The target is a PaaI family thioesterase from an Alphaproteobacteria bacterium.

Target sequence: MEDYNFTPLKPARQIAAPLGWTYAEQFDPFEAYLGPYFHRIADAAHEFAFIVDDRHTNAAGIAHGGALLTFADAALGYALWNATDRAPCVTVSQQSNFLSAANVGDLIACRPEVVRKTREIVFMRADFKAGDRTIFTAAAVWKIWPKV

Starting binder sequence: SAESVALIQLLQRIHQALLRNLDRVRRRNAKRAANGDDDDDDDGGGLSVAEALKMSAEDLSAYIEGDEDDENVDKLGKVADNAADQIPDSVFRQ

Predicted starting complex, target first:
């Protein structure tokens, strides 16, 4: 029996960034544990991705919903920082739909969108895709503290 | 607290109304850029948090759709900020 060890690693470099992607900077230890996450700019929009591997799977061998939720929180947070000059922020609420399975080896990518920014609140959304297939969605409300 | 949950749920309903109206807003913004803005700014009687707490996402969508100048979209933004101000910072603290 193979002795499979899930010892935490610095995951930023564990999987090579695919062609056209770079590693997203990791500031959150929880995100670093589940990463690496990838970033690119396409058509002046920020896009984020990760590759599903065995660390992300549930008992059925597909991506765990929690891994998708963590990635969504990270991707929306990166996009919010870009839109607010890195204002201090917190997730208030996230509503998500799990639409189909994500398999080991899939590149799960999103292009977060700011739906509306007020003085204290940012309304955000993203669809998360394996290729052309939307597997997961997120709509989130964030609280910010604007810089003085 | 039950008050904080209700206020966060209001923010969620505002979000849903904004998402439902996204295509309409984009079409109107494109039209205004082409035609110039011929507005009538009347800020009389905004929507209070107390009133908004009683409204469904459908009610809030109708509130936005009844406004040709997007003033009610801006008023929902103010409701969102006023609701956030009523939530204790300890709820938001990281």
């Amino acid at each position: 029996m193979e002795d499979y060890n899930f010892t935490p690693l610095k995951p930023a470099r564990q999987i090579a960034a695919p062609l056209g992607w770079t590693y997203a900077e990791q500031f959150d230890p929880f995100e670093a544990y589940l990463g690496p996450y990838f970033h690119r700019i396409a058509d002046a929009a920020h896009e984020f991705a990760f590759i599903v591997d065995d660390r992300h799977t549930n008992a059925a061998g597909i991506a765990h919903g929690g891994a998708l939720l963590t990635f969504a929180d990270a991707a929306l947070g990166y996009a919010l920082w870009n839109a607010t000059d890195r204002a201090p922020c917190v997730t208030v609420s996230q509503q998500s739909n799990f639409l189909s399975a994500a398999n080991v080896g899939d590149l799960i990518a999103c292009r977060p969108e700011v739906v509306r920014k007020t003085r204290e609140i940012v309304f955000m959304r993203a669809d998360f895709k394996a290729g052309d297939r939307t597997i997961f969605t997120a709509a989130a409300v964030w609280k910010i503290w604007p810089k003085v | 607290s039950a008050e904080s949950v209700a206020l966060i749920q209001l923010l969620q309903r505002i979000h849903q109304a904004l998402l439902r109206n996204l295509d309409r807003v984009r079409r109107r913004n494109a039209k205004r850029a082409a035609n110039g803005d011929d507005d009538d700014d009347d800020d009389g009687g905004g929507l209070s948090v107390a009133e908004a707490l009683k409204m469904s996402a459908e009610d809030l969508s109708a509130y936005i759709e009844g406004d040709e100048d997007d003033e009610n979209v801006d008023k929902l933004g103010k409701v969102a900020d006023n609701a956030a101000d009523q939530i204790p910072d300890s709820v938001f603290r990281q």

All structures and outcomes here are computed predictions, and none has been confirmed by experiment.

## Mutant 1: L18H

The replacement L18H, in binder helix 1, is predicted to bind worse than the starting design, which remains the incumbent. Leucine and histidine both lie against target R116 and F123, and binder L11 gains a contact with target I121. The polar imidazole may simply suit the F123 ring less well than leucine does.

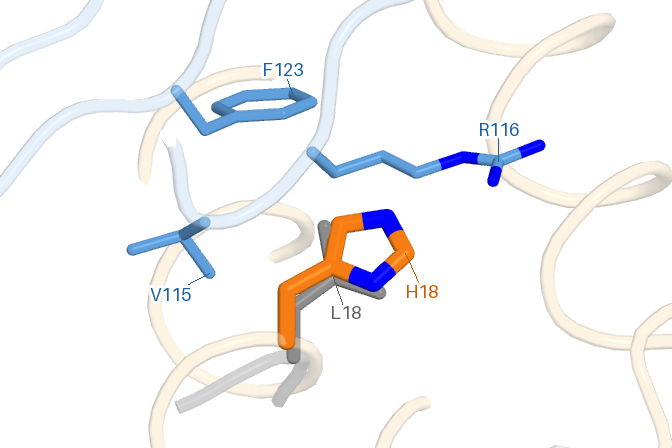
L18H beside target V115, R116 and F123, with the old side chain in gray, the new one in orange and target residues in blue. Only one of the repeated predictions is pictured each time, with dashes for its possible hydrogen bonds; the text follows the consensus of the predictions, so the two can differ.

## Mutant 2: I14R

I14R, also in helix 1, is computed to be strongly unfavorable. Isoleucine rests on target F123, whereas the arginine mutant cannot be placed reliably on the target. A long, charged side chain probably fits poorly at this nonpolar contact.

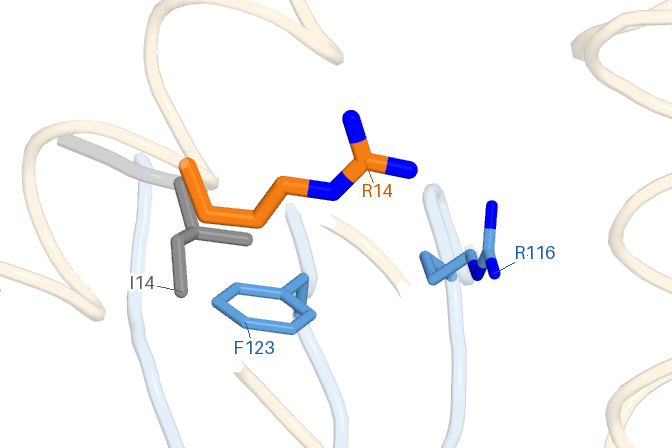
I14R with target R116 and F123.

## Mutant 3: D74F

With D74F in helix 4, the binder is far less likely to bind, by the model. The aspartate forms a salt bridge with target R116, which phenylalanine cannot supply. Losing that pairing is a plausible cause, although the mutant's binding geometry is too uncertain to separate this from the added bulk.

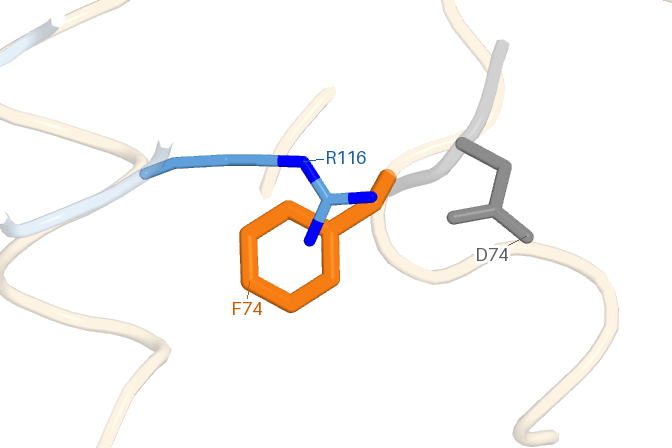
D74F near target R116, with the mutant laid onto the earlier design's pose.

## Mutant 4: I8L

I8L in helix 1 leaves predicted binding about the same and is not kept. Isoleucine sits against target V92, while leucine only grazes it. Binder Q12 loses its hydrogen bond to target S93 and binder A80 gains contact with target I121, changes that may offset each other.

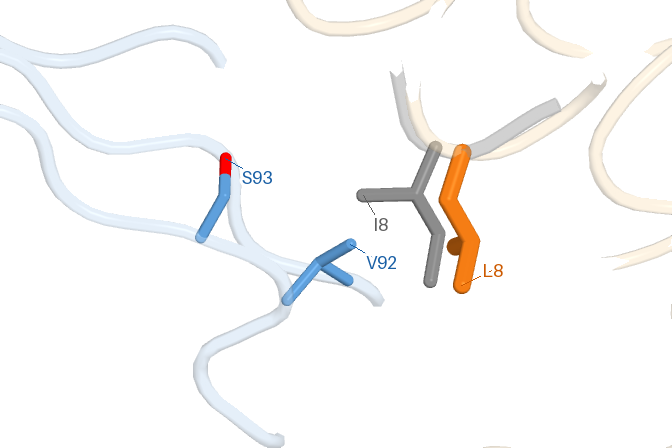
I8L with target V92 and S93.

## Mutant 5: D85P

The helix 4 mutant D85P is predicted to bind much more weakly. Aspartate pairs with target R119, despite the nearby negative charge of target E120, and the proline mutant yields no dependable complex. Proline removes the charge and tends to disrupt helices, so either effect could contribute.

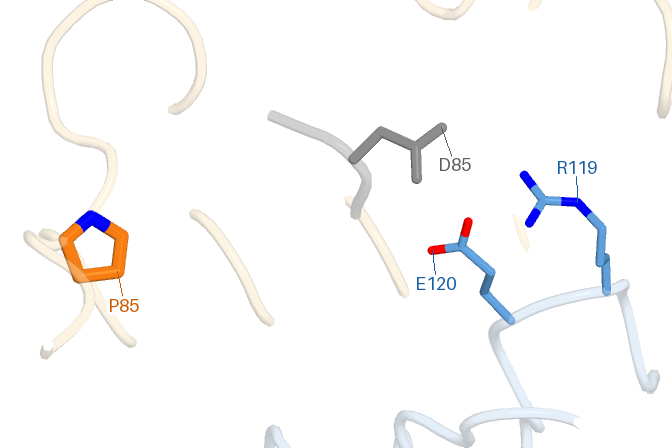
D85P near target R119 and E120, with the mutant laid onto the earlier design's pose.

## Mutant 6: I8V

I8V in helix 1 is predicted to bind better and becomes the incumbent. Valine preserves the contact with target V92, perhaps because it shares the β-branching of isoleucine, which leucine lacks. Farther along the binder, V25 now meets target V115, N29 hydrogen-bonds to that residue's backbone, and R32 approaches the similarly charged target R116. These distant changes suggest that the benefit comes from a shift in how the helix sits.

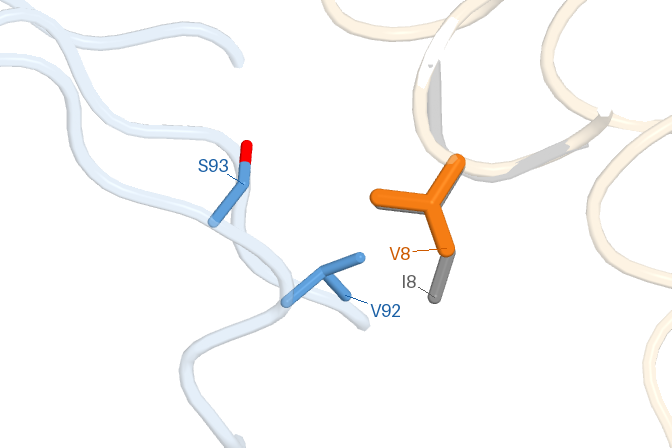
I8V with target V92 and S93.

## Mutant 7: L19M

Made in helix 1 of the new incumbent, L19M is computed to be unfavorable. Methionine keeps leucine's contacts with target V115 and R125 and also reaches A139. Binder L22 gains contact with target V115, and binder D23 forms a salt bridge with target R125, though binder R26 also nears that positive charge. The loss of binder V25 and N29 contacts with target V115 may outweigh the gains.

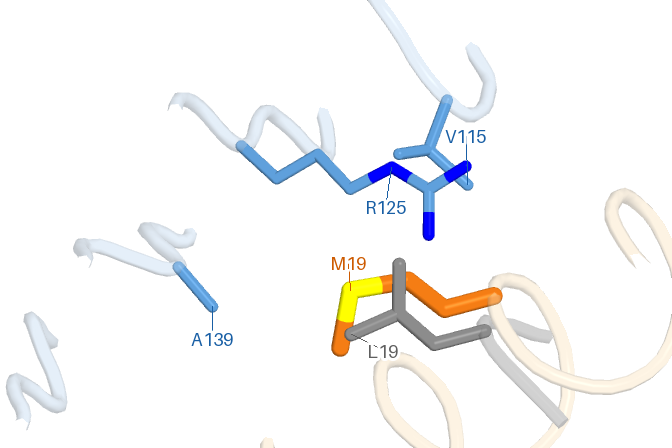
L19M with target V115, R125 and A139.

## Mutant 8: K78E

The charge reversal K78E in helix 4 is predicted to bind more weakly. Lysine lies near the positive target R119, but glutamate forms no salt bridge there, nor any persistent target contact. Binder V25 and N29 again disengage from target V115, which may account for the decline.

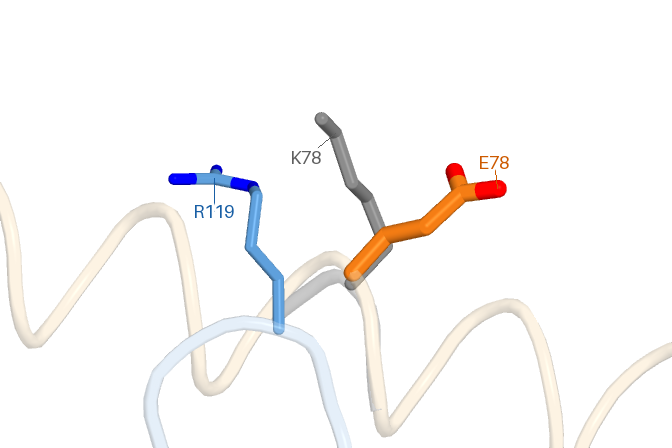
K78E with target R119.

## Mutant 9: G77S

G77S in helix 4 is predicted to bind more tightly and joins I8V in the incumbent. Glycine only brushes target T118, whereas serine rests against it and hydrogen-bonds to target R116. A small polar side chain appears to put unused space to work. Elsewhere, binder L11 and L22 gain contacts with target I121 and V115, respectively, while binder H15 loses touch with target M124.

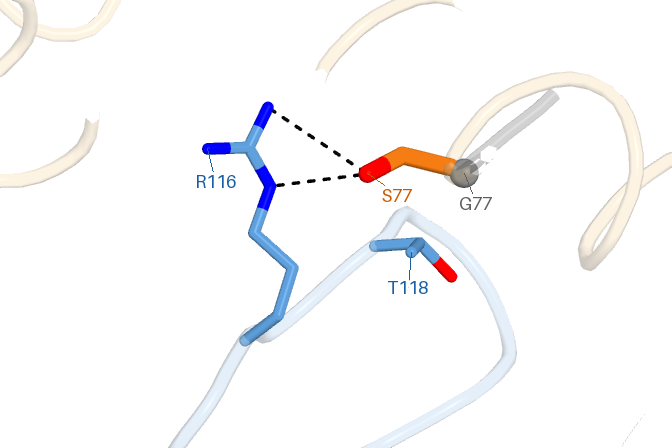
G77S with target R116 and T118.

## Mutant 10: L11K

By the model, L11K in helix 1 makes the design far less likely to bind. Leucine lies against both I121 and V141 of the target, while lysine retains only I121, and binder S77 no longer rests on target T118. Placing a charge on this hydrophobic patch is probably costly.

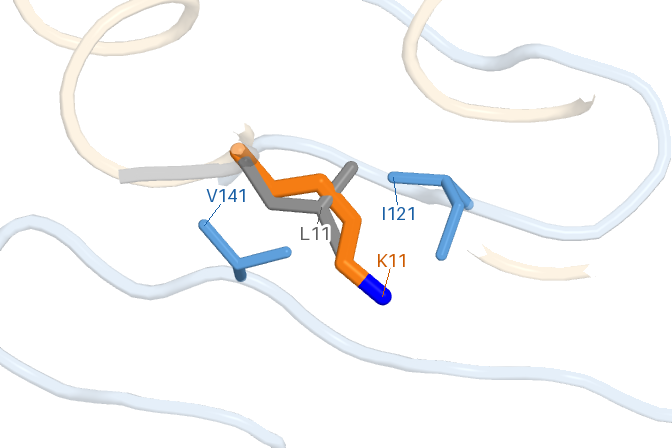
L11K with target I121 and V141.

## Mutant 11: I14L

The helix 1 mutant I14L is predicted to bind far worse. Both isomers contact target F123, so the local contacts do not explain the size of the effect. At a distance, binder D89 loses its hydrogen bond to target W145 and binder R32 moves away from target R116, suggesting that side-chain shape here influences the wider fit.

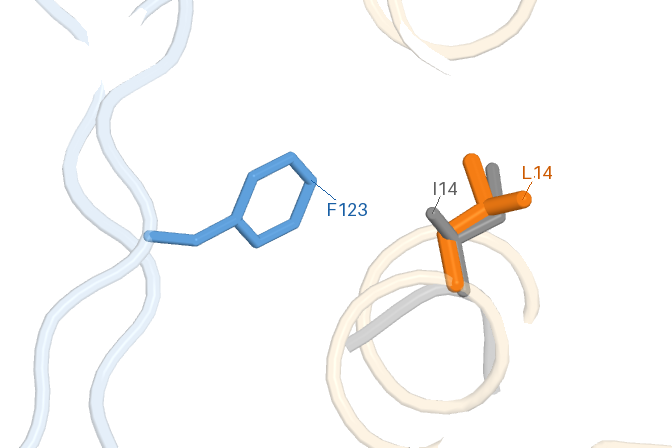
I14L with target F123.

## Mutant 12: Q16H

Q16H in helix 1 is computed to be highly unfavorable. Glutamine makes only marginal contact with target Q95, whereas histidine hydrogen-bonds to it, and binder H15 regains target M124. The bond from binder D89 to target W145 is again lost, but the contacts give no clear account of so large a decline.

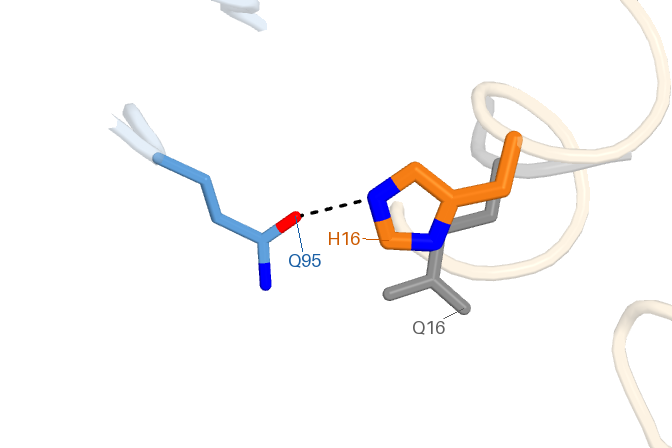
Q16H with target Q95.

## Mutant 13: L22Y

Predicted binding is essentially unchanged by L22Y in helix 1, and the incumbent stands. Tyrosine keeps leucine's contact with target V115 and adds a hydrogen bond to target E113. Binder R26 gives up its salbridge with E113 and moves away from target R125, so one polar interaction seems to substitute for another.

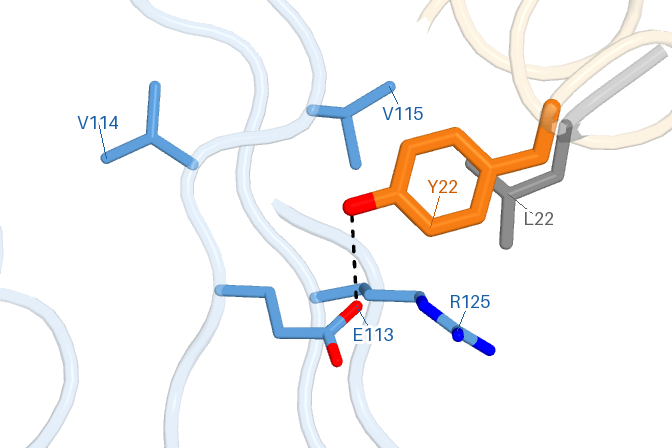
L22Y with target E113, V114, V115 and R125.

## Mutant 14: V25S

With V25S in helix 1, the design is predicted to bind much more weakly. Valine sits against target V115, but serine makes no lasting contact, and binder N29 loses its hydrogen bonds to target R116 and the V115 backbone. Renewed contacts from binder Q12 to target S93 and binder L18 to target R116 apparently do not compensate. The nonpolar valine may hold this end of the helix in place.

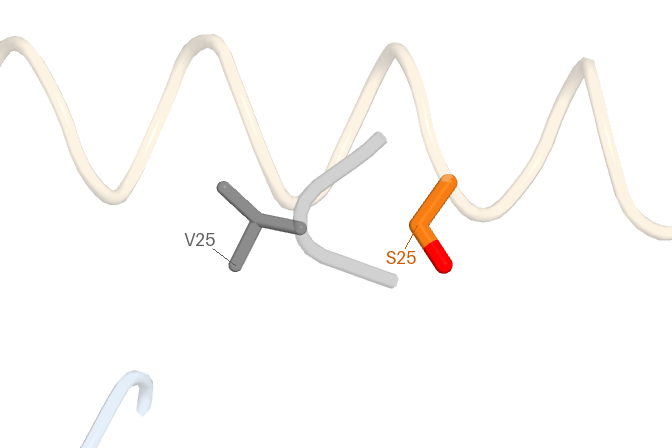
V25S with the old binder laid onto the new pose and no target residue close enough to be drawn.

## Mutant 15: I14V

I14V in helix 1 is computed to be roughly neutral and is not carried forward. Valine maintains the contact with target F123, and binder Q12 recovers its hydrogen bond to target S93. Given the arginine and leucine outcomes, this position appears to prefer a nonpolar, β-branched side chain.

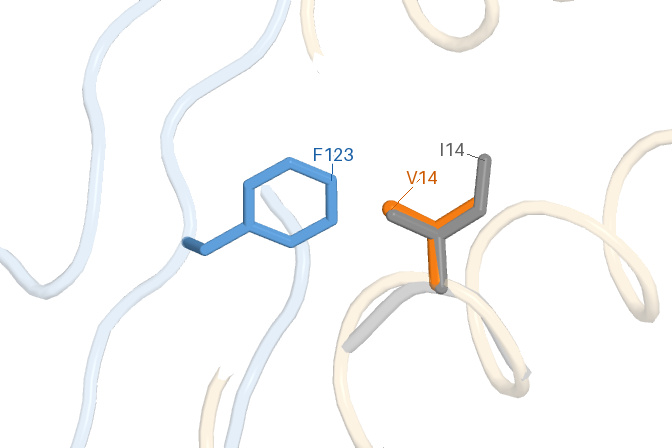
I14V with target F123.

## Final design and target preferences

The best design overall is mutant 9, which carries I8V and G77S. It is predicted to bind far better than the starting design, and its interface is modelled with confidence.

Final binder sequence: SAESVALVQLLQRIHQALLRNLDRVRRRNAKRAANGDDDDDDDGGGLSVAEALKMSAEDLSAYIEGDEDDENVDKLSKVADNAADQIPDSVFRQ

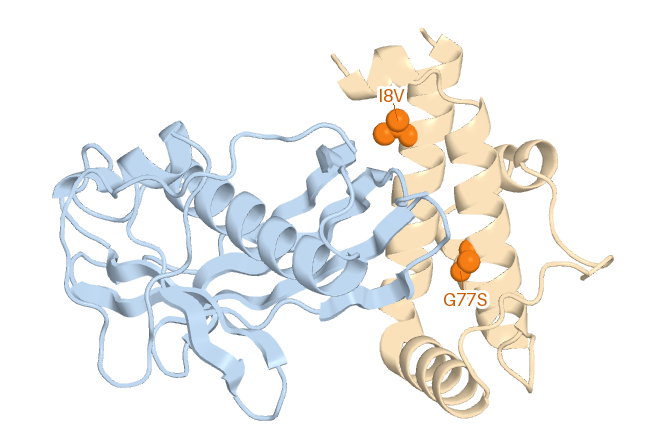
The whole final complex, with the target in pale blue, the binder in pale orange and the I8V and G77S side chains as orange spheres.

The predictions favor a largely nonpolar helix face along the target's strands. Binder position 8 does best with valine against target V92, position 11 favors leucine over lysine against I121 and V141, and position 14 accepts isoleucine or valine against F123. Leucine is the preferred residue tested at binder positions 18 and 19. Beside target V115, binder position 25 favors valine, while position 22 tolerates leucine or tyrosine.

Around target R116, T118 and R119, the predictions favor polar partners from helix 4: aspartate at binder positions 74 and 85 for salt bridges, and serine at 77 for a hydrogen bond. The hydrogen bonds from binder N29 and D89 also appear worth preserving, although neither residue is tested directly.

The predictions disfavor charged or polar replacements at the hydrophobic contacts, leucine at binder position 14, glutamate at 78, and phenylalanine or proline in place of the respective aspartates at 74 and 85. They also disfavor methionine at 19 and histidine at 16, where a new local contact comes with losses elsewhere in the interface.